# Sequential Replacements in a Nanobody Against a DUF2218 Domain-Containing Protein

## The target, its site and the starting nanobody

The target was a DUF2218 domain-containing protein from *Corynebacterium*; the sequence used may represent one domain of it. The binder was a nanobody of 113 residues. Residues are numbered sequentially along each chain, not by an antibody numbering scheme.

Target sequence: MTTESTAHVITDRPGRYGKQLTSHLGRRLQSSWDAEAEHGQITFGGEEFSGGLVGEVTLTAAEGTLLLELTTEEQHVEQIESVVGRHLVGFGKKDELNVSFERSNGTAGTSYTAADAPGPKPREER

Starting nanobody sequence: DVQLQASGGGSVQAGGSLRLSCVASQNVSSFNVLGWYRQVPGSQRERVALIVKGKELYAGSVEGRFTISRDNAKNSIYLQMNNLKPEDSAVYYCRATRLRIYWGQGTQVTVSS

Computed backbone of the complex, before any changes:
Amino acid sequence: MTTESTAHVITDRPGRYGKQLTSHLGRRLQSSWDAEAEHGQITFGGEEFSGGLVGEVTLTAAEGTLLLELTTEEQHVEQIESVVGRHLVGFGKKDELNVSFERSNGTAGTSYTAADAPGPKPREER
Amino acid sequence: DVQLQASGGGSVQAGGSLRLSCVASQNVSSFNVLGWYRQVPGSQRERVALIVKGKELYAGSVEGRFTISRDNAKNSIYLQMNNLKPEDSAVYYCRATRLRIYWGQGTQVTVSS
Repeated sequence: MTTESTAHVITDRPGRYGKQLTSHLGRRLQSSWDAEAEHGQITFGGEEFSGGLVGEVTLTAAEGTLLLELTTEEQHVEQIESVVGRHLVGFGKKDELNVSFERSNGTAGTSYTAADAPGPKPREER
Repeated sequence: DVQLQASGGGSVQAGGSLRLSCVASQNVSSFNVLGWYRQVPGSQRERVALIVKGKELYAGSVEGRFTISRDNAKNSIYLQMNNLKPEDSAVYYCRATRLRIYWGQGTQVTVSS
């Protein structure tokens, strides 16, 4: 069953973070970024290295916000939210980014913030 | 709430043309992203064409054959599909994004060889 999940990440630098996330995940996943539109996509194609996750993430820089749009399946939505949210709060530790997802299927989306750990959290892997 | 109504699908022979329309219940200029996706049974919905900040973005498989456009006065977006191929057969969905993702109900396009 297709499920949508959306987050609006408040930031003065939405294009920077959108490009950064797209580039980082694009090392292993199909991705693209259009600098003029400040829009990108990242495709989870069921690859073994990603745990078989399937879905699309689009990233759009808007005024004061990075818009994240996940289109996926119910069984994948939480893990894709985690991948996206975890990376963004790690990139944006100085800006104290908050990523909260709202799902179309009525279940609660996940949230990622620096407020859960007052100091910056290390990225899970270096 | 936002409602999107897609129409214009049908059956055509390869090489033919169709024009899809999508009417929004709200001003289309208020959305961050407008566009068309398509889906064949058993597959993920795939991006076909988007309008983002006035720029038209196309999937490589349709570039040069499809044109997305917007008419703010009619609260509509369109997809002009030319030189259709059997591989273009799918349900086409219009999509708009502001606070969340909004989908139209879809319109079937069938291209026979």

The modelled site lay mostly on β-strands, with a few loop residues at its edge. It was rich in acidic side chains, among them target Glu4, Asp34, Glu36, Glu38, Glu56 and Glu69. Between these lay threonines, His39 and small nonpolar patches at Ala37 and Leu67.

The starting nanobody met this surface with charged and nonpolar residues. In CDR2, binder Lys55 formed salt bridges with target Asp34 and Glu36, and Lys53 formed one with Glu38. Binder Leu50, Val52 and Leu57 packed around target His39. In CDR3, binder Arg95 paired with target Glu69, while Thr97 hydrogen-bonded to the same glutamate. Binder Arg47, in the framework, paired with target Glu56.

Structures and outcomes alike were computed: each result below is a modelled shift in binding, and none was measured at the bench. Each variant was built on the baseline, meaning the best design up to that point.

## Thr97 to Asp

The first variant carried the replacement of Thr97, in CDR3, with Asp. It was predicted to impair binding severely, and the baseline was unchanged. Thr97 had packed on target Leu67 and Glu69 and hydrogen-bonded to Glu69. With Asp97 the model gave no reliable placement, so no new contacts could be read. Repulsion between Asp97 and the like-charged Glu69 is a probable cause.

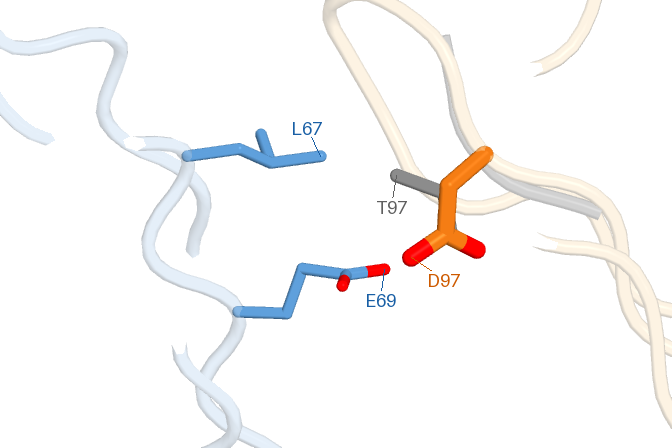
Thr97 to Asp, laid onto the earlier design's pose, with the old side chain in gray, the new one in orange and target Leu67 and Glu69 in blue. In every panel, a dashed line is a polar contact in that particular model; a bond that most other predictions lack is treated as absent in the text.

## Lys55 to Arg

The next variant replaced Lys55, in CDR2, with Arg. The replacement was predicted to be neutral, and it was not carried forward. Lys55 had packed on target Asp34, Glu36 and Ala37 and formed salt bridges with the two acids. Arg55 reproduced all of these contacts. Since both side chains are long and positively charged, either could presumably serve beside this acidic pair.

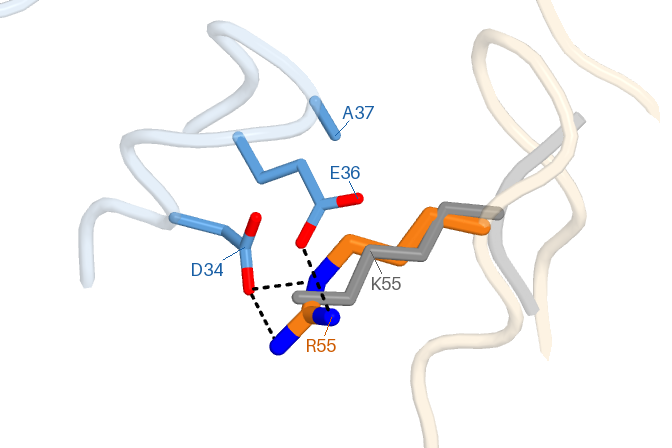
Lys55 to Arg, shown with target Asp34, Glu36 and Ala37.

## Arg95 to Asn

Here Arg95, in CDR3, was replaced with Asn. Predicted affinity decreased greatly, and the baseline stood. Arg95 had formed a salt bridge with target Glu69 and a hydrogen bond to Thr71. The variant yielded no dependable pose. Asn is polar but uncharged and shorter, so it could not have replaced the salt bridge, which probably contributed to the loss.

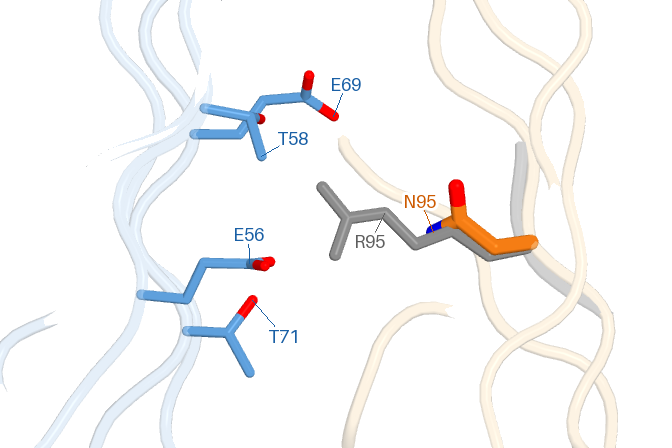
Arg95 to Asn, laid onto the earlier design's pose, with target Glu56, Thr58, Glu69 and Thr71.

## Thr97 to Ala

Position 97 was then changed from Thr to Ala. This replacement was predicted to be deleterious, though less drastically than Asp97, and it was set aside. The baseline Thr97 still packed on target Leu67 and Glu69 and hydrogen-bonded to Glu69. No confident arrangement emerged for Ala97. Ala has no hydroxyl group, so the side chain's hydrogen bond to Glu69 could not form, a likely reason for the decline.

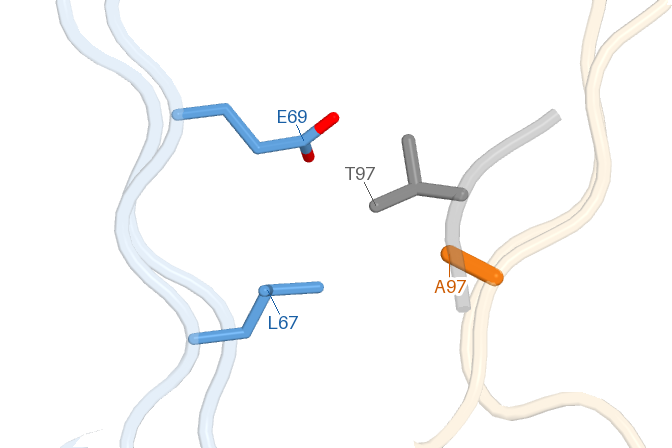
Thr97 to Ala, shown with target Leu67 and Glu69.

## Val33 to Ser

In this variant Val33, in CDR1, became Ser. It was expected to enhance affinity by a large margin, and Ser33 entered the baseline. Val33 had packed on target Thr60, whereas Ser33 made no steady contact with the target. The differences appeared elsewhere. Binder Tyr37 now packed on target Glu56, and the side chain of binder Gln44 hydrogen-bonded to the backbone of target Phe44 and Gly55. In exchange, binder Arg47 lost its salt bridge with Glu56, and Thr97 no longer packed on Leu67. The nonpolar valine may have been poorly suited to a polar neighbor such as Thr60, but the contacts do not show how Ser33 led to the distant changes.

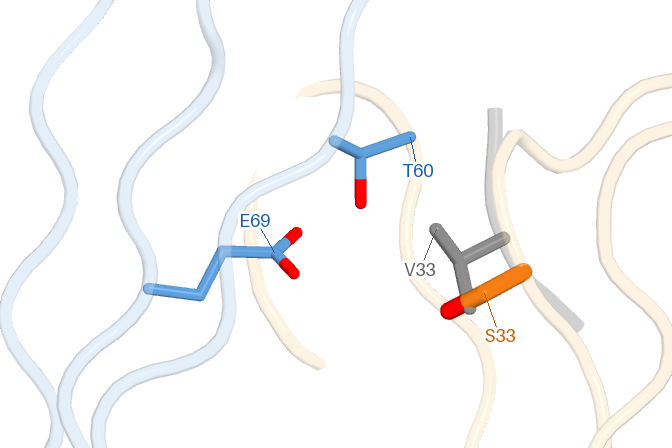
Val33 to Ser, shown with target Thr60 and Glu69.

## Thr97 to Asp, with Ser33 in place

The replacement of Thr97 with Asp was repeated on the new baseline. Again it was predicted to impair binding severely, and Thr97 was kept. In the baseline, Thr97 hydrogen-bonded to and packed on target Glu69. This time a pose could be read, but it had shifted: Asp97 hydrogen-bonded to target His8 and packed on Leu67. Binder Tyr37 lost its contacts with target Glu56, while Asn32 moved from Leu67 to Ala62. The loss of contact with Glu69 fits the expected repulsion between two acids.

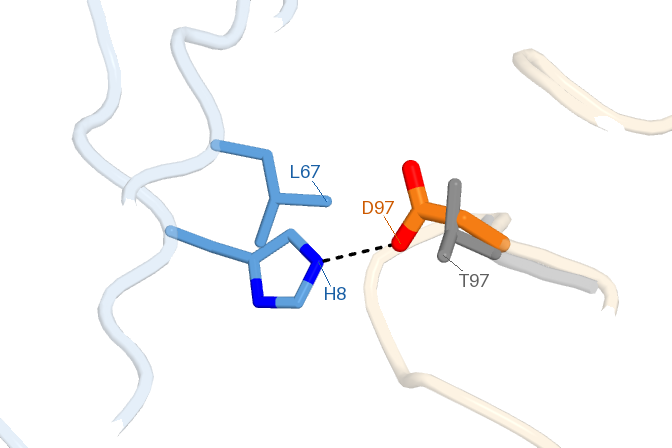
Thr97 to Asp in the shifted pose, with the old binder laid onto it and target His8 and Leu67 drawn.

## Asn32 to Tyr, Val52 to Asn and Arg95 to Ile

Three replacements were made together: Asn32 to Tyr in CDR1, Val52 to Asn in CDR2 and Arg95 to Ile in CDR3. Predicted affinity fell sharply, and none was carried forward. The binder adopted a different pose. Tyr32 packed on target Ala62, where Asn32 had packed on Leu67. Asn52 kept the packing on Ala37 and hydrogen-bonded to the backbone of Glu36, but lost His39. Ile95 made no steady contact, whereas Arg95 had paired with Glu69 and hydrogen-bonded to Thr58. Losing the charge at position 95 was probably harmful, as the Asn95 variant suggested, but the three effects cannot be separated.

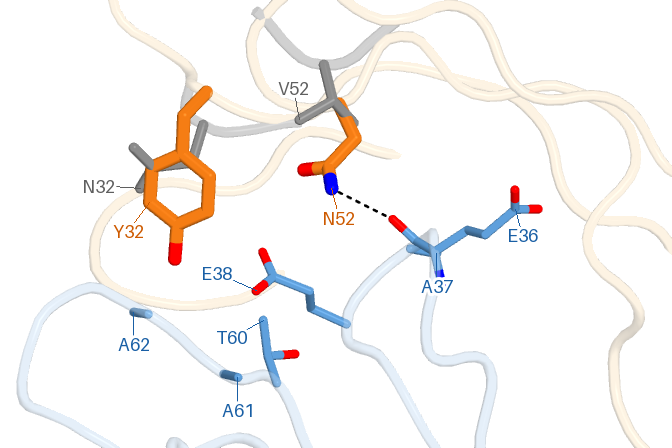
Val52 to Asn and Asn32 to Tyr, with the old binder laid onto the new pose and target Glu36, Ala37, Glu38, Thr60, Ala61 and Ala62 drawn.

## Leu99 to Asn

Leu99, in CDR3, was replaced with Asn. The change was predicted to improve binding, and Asn99 joined Ser33 in the baseline. The one listed contact was the same before and after: a hydrogen bond from the backbone of residue 99 to target His8. The contacts therefore do not explain the gain. They show only that the leucine side chain had no recorded role in holding the target.

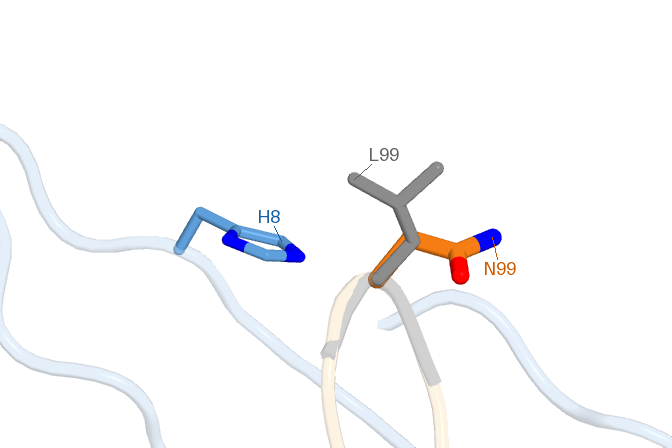
Leu99 to Asn, shown with target His8.

## Thr97 to Arg

Position 97 was next changed from Thr to Arg. Binding was predicted to be strongly impaired, and the baseline was retained. Thr97 had hydrogen-bonded to and packed on target Glu69, but the Arg97 variant gave no pose firm enough to interpret. A positive charge might have been expected to suit Glu69. The result suggests that charge was not sufficient here, and that the bulk of arginine may have been poorly tolerated.

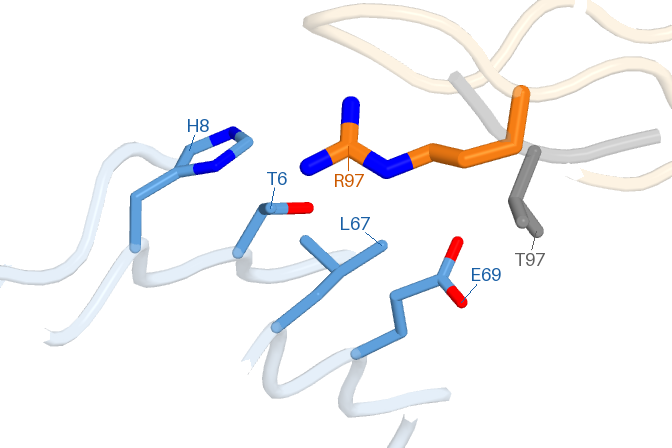
Thr97 to Arg, shown with target Thr6, His8, Leu67 and Glu69.

## Arg95 to Tyr

In the following variant, Arg95 was replaced with Tyr. This was predicted to be highly deleterious, and Arg95 stayed. The arginine had hydrogen-bonded to target Thr58 and formed a salt bridge with Glu69. Tyr95 made only marginal contact with those two residues, and binder Gln44 no longer packed on target Gly55. Tyrosine is large and polar at its tip but carries no positive charge, which plausibly left Glu69 without a partner.

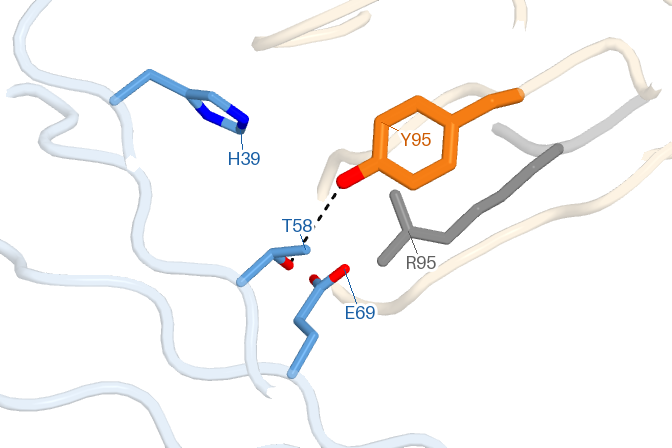
Arg95 to Tyr, shown with target His39, Thr58 and Glu69.

## Lys55 to Ser

Lys55 was then changed to Ser. Predicted affinity decreased greatly, and the replacement was rejected. In the baseline, Lys55 packed on target Asp34 and Glu36 and formed salt bridges with both. The variant settled in a different pose, in which Ser55 hydrogen-bonded to target Glu73 instead. Serine is short and uncharged and could not maintain the salt bridges. Together with the neutral result for Arg55, this points to positive charge as the important property.

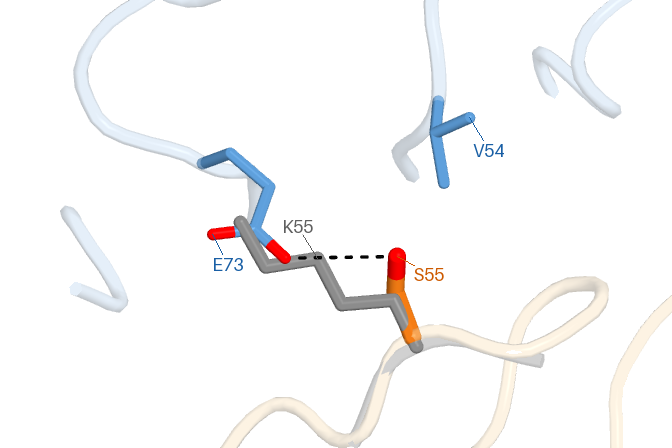
Lys55 to Ser, with the old binder laid onto the new pose and target Val54 and Glu73 drawn.

## Thr97 to Ser

The next replacement at position 97 was Thr to Ser. It was expected to enhance affinity, and Ser97 was added to the baseline. Ser97 retained the hydrogen bond to target Glu69 but not the packing of Thr97 on that residue, and binder Asn32 no longer packed on Leu67. The retained hydroxyl group may explain why Ser was tolerated where Ala was not. Why it surpassed Thr is not evident from the contacts.

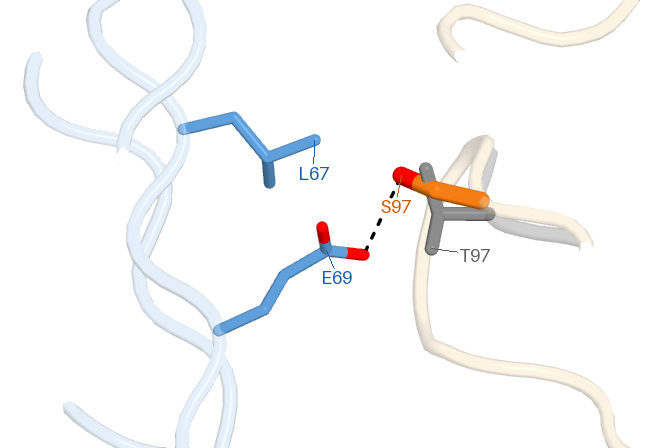
Thr97 to Ser, shown with target Leu67 and Glu69.

## Leu57 to Gly

Leu57, in CDR2, was replaced with Gly. The variant was predicted to impair binding severely, and Leu57 remained. Leu57 had packed on target Asp34 and His39, while Gly57 made no steady contact. Binder Arg47 regained a salt bridge with target Glu56 and Trp103 packed on Glu4, but Gln44 lost its hydrogen bonds to the backbone of Phe44 and Gly55. Glycine has no side chain with which to fill the space left by leucine, a probable source of the loss.

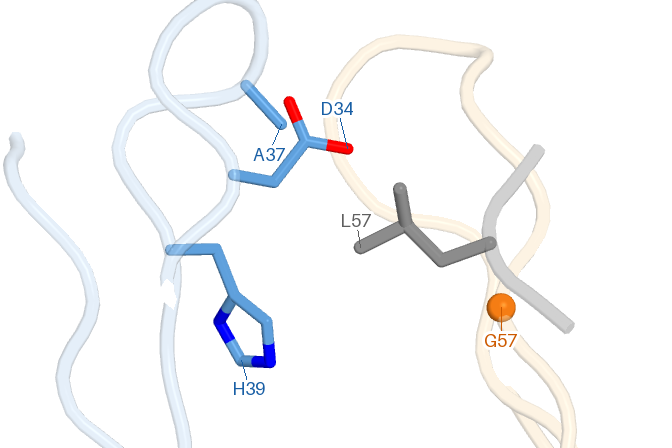
Leu57 to Gly, shown with target Asp34, Ala37 and His39.

## Asn32 to His, Ser33 to Thr and Arg98 to Leu

This variant combined Asn32 to His and Ser33 to Thr, both in CDR1, with Arg98 to Leu in CDR3. The combination was predicted to be beneficial, and all three replacements entered the baseline. His32 packed on target Leu67, which Asn32 had only grazed. Thr33 came into slight contact with target His39 and Thr60, where Ser33 had made none. Residue 98 touched His8, Leu67 and Glu69 only lightly, both before and after. The new packing by His32 may have helped, but the design of the variant does not allow the gain to be divided among the three.

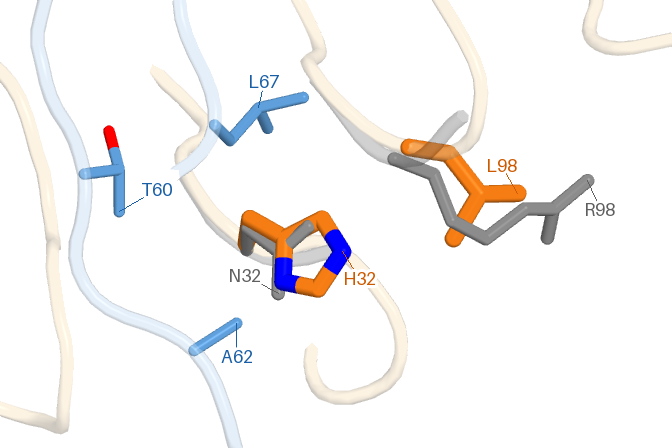
Asn32 to His and Arg98 to Leu, shown with target Thr60, Ala62 and Leu67.

## His32 to Val, Lys53 to Gln and Ser97 to Asp

Another triple variant carried His32 to Val in CDR1, Lys53 to Gln in CDR2 and Ser97 to Asp in CDR3. It was predicted to be strongly deleterious, and the baseline was unchanged. His32 had packed on target Leu67, Lys53 had paired with Glu38 and hydrogen-bonded to the backbone of Ala61, and Ser97 had hydrogen-bonded to Glu69. None of the new side chains could be placed with confidence. Asp97 had failed alone on two earlier baselines, so it probably contributed, but the shares of Val32 and Gln53 remain unknown.

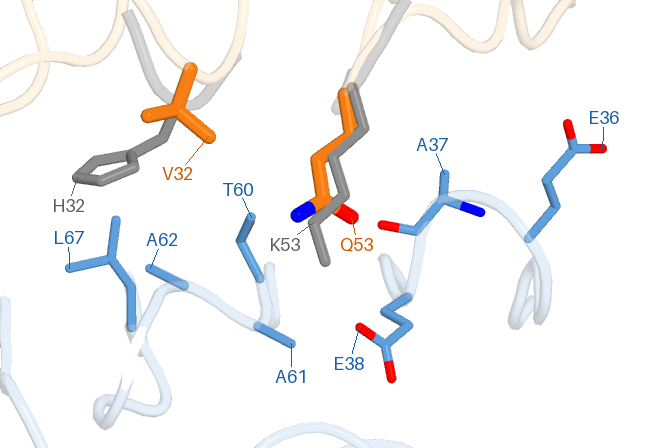
Lys53 to Gln and His32 to Val, laid onto the earlier design's pose, with target Glu36, Ala37, Glu38, Thr60, Ala61, Ala62 and Leu67.

## Leu98 to Ser

Leu98 was replaced with Ser. Predicted affinity decreased, and Leu98 was kept. Leu98 had lightly touched target His8, Leu67 and Glu69; Ser98 kept only the slight contacts with His8 and Leu67. Binder Gln44 also stopped packing on target Gly55. The smaller, more polar serine may have given up some nonpolar contact, although so slight a change at the interface explains the result only in part.

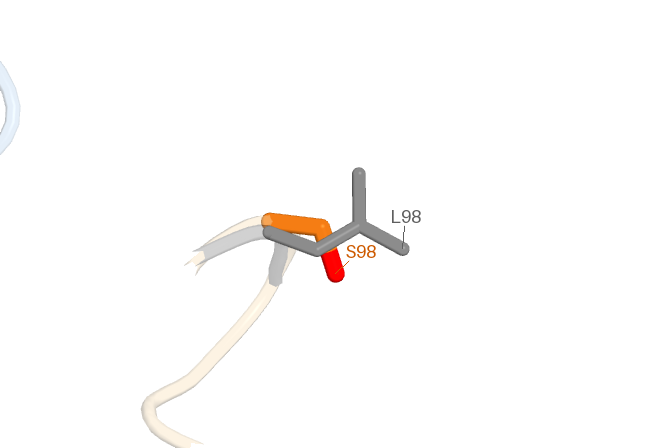
Leu98 to Ser, where no target residue was close enough to be drawn.

## Ser97 to His

The last variant replaced Ser97 with His. It was predicted to reduce affinity greatly and was not adopted. His97 kept the hydrogen bond to target Glu69 and added packing on Leu67 and Glu69. Binder Ile101 also gained packing on Thr6, and Trp103 on Glu4. However, Gln44 lost its hydrogen bond to the backbone of Phe44 and its packing on Gly55, and Leu50 no longer packed on His39. The larger ring may have disturbed the surrounding fit at the cost of these contacts.

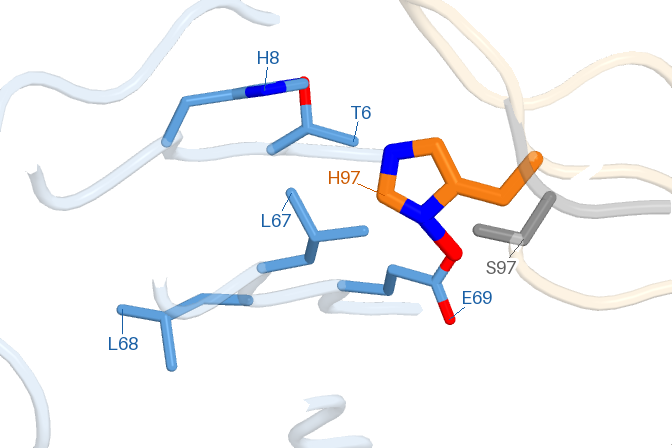
Ser97 to His, shown with target Thr6, His8, Leu67, Leu68 and Glu69.

## The final design

The best design was therefore the baseline established by the second triple-replacement step, that of His32, Thr33 and Leu98. It differed from the starting nanobody at five positions: Asn32 to His, Val33 to Thr, Thr97 to Ser, Arg98 to Leu and Leu99 to Asn. Its predicted affinity was much higher than that of the start, and its interface was modelled with confidence.

Final nanobody sequence: DVQLQASGGGSVQAGGSLRLSCVASQNVSSFHTLGWYRQVPGSQRERVALIVKGKELYAGSVEGRFTISRDNAKNSIYLQMNNLKPEDSAVYYCRASLNRIYWGQGTQVTVSS

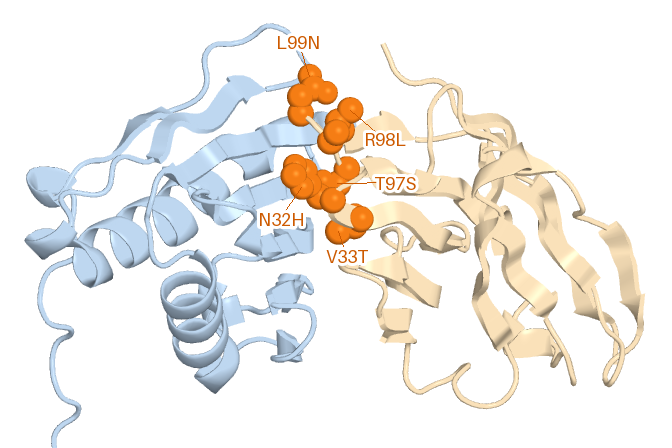
The whole final complex, with the target in pale blue, the binder in pale orange and the side chains that differ from the start as orange spheres.

## What this site asks of a binder

The predictions favor positive charge opposite the target's acids. At position 55, Lys and Arg were equivalent beside Asp34 and Glu36, while Ser was strongly disfavored. At position 95, Arg faced Glu69, and Asn and Tyr each failed alone, as did Ile within a combination. Lys53 appears to play a similar role beside Glu38, but it was replaced only alongside other residues.

Position 97 called for something different, although it also met Glu69. A small side chain with a hydroxyl group was favored, with Ser ahead of Thr. Ala, Asp, Arg and His were all predicted to be worse, so an acid, a bulky side chain or the loss of the hydroxyl is best avoided there.

Nonpolar bulk was favored at position 57, where Leu packed on Asp34 and His39 and Gly was poorly tolerated. At position 98, Leu was preferred to Ser, but its advantage over the original Arg was never isolated. Position 33 favored Ser over Val, and Thr was accepted there as part of a beneficial combination. His32 came from that same combination, so its own value remains uncertain. Asn was favored over Leu at position 99 for reasons the contacts do not reveal.

Finally, added contacts did not guarantee a better prediction: His97 gained several and still fared much worse. The predictions favor preserving the charged pairs and the small hydroxyl at position 97 before seeking new contacts elsewhere.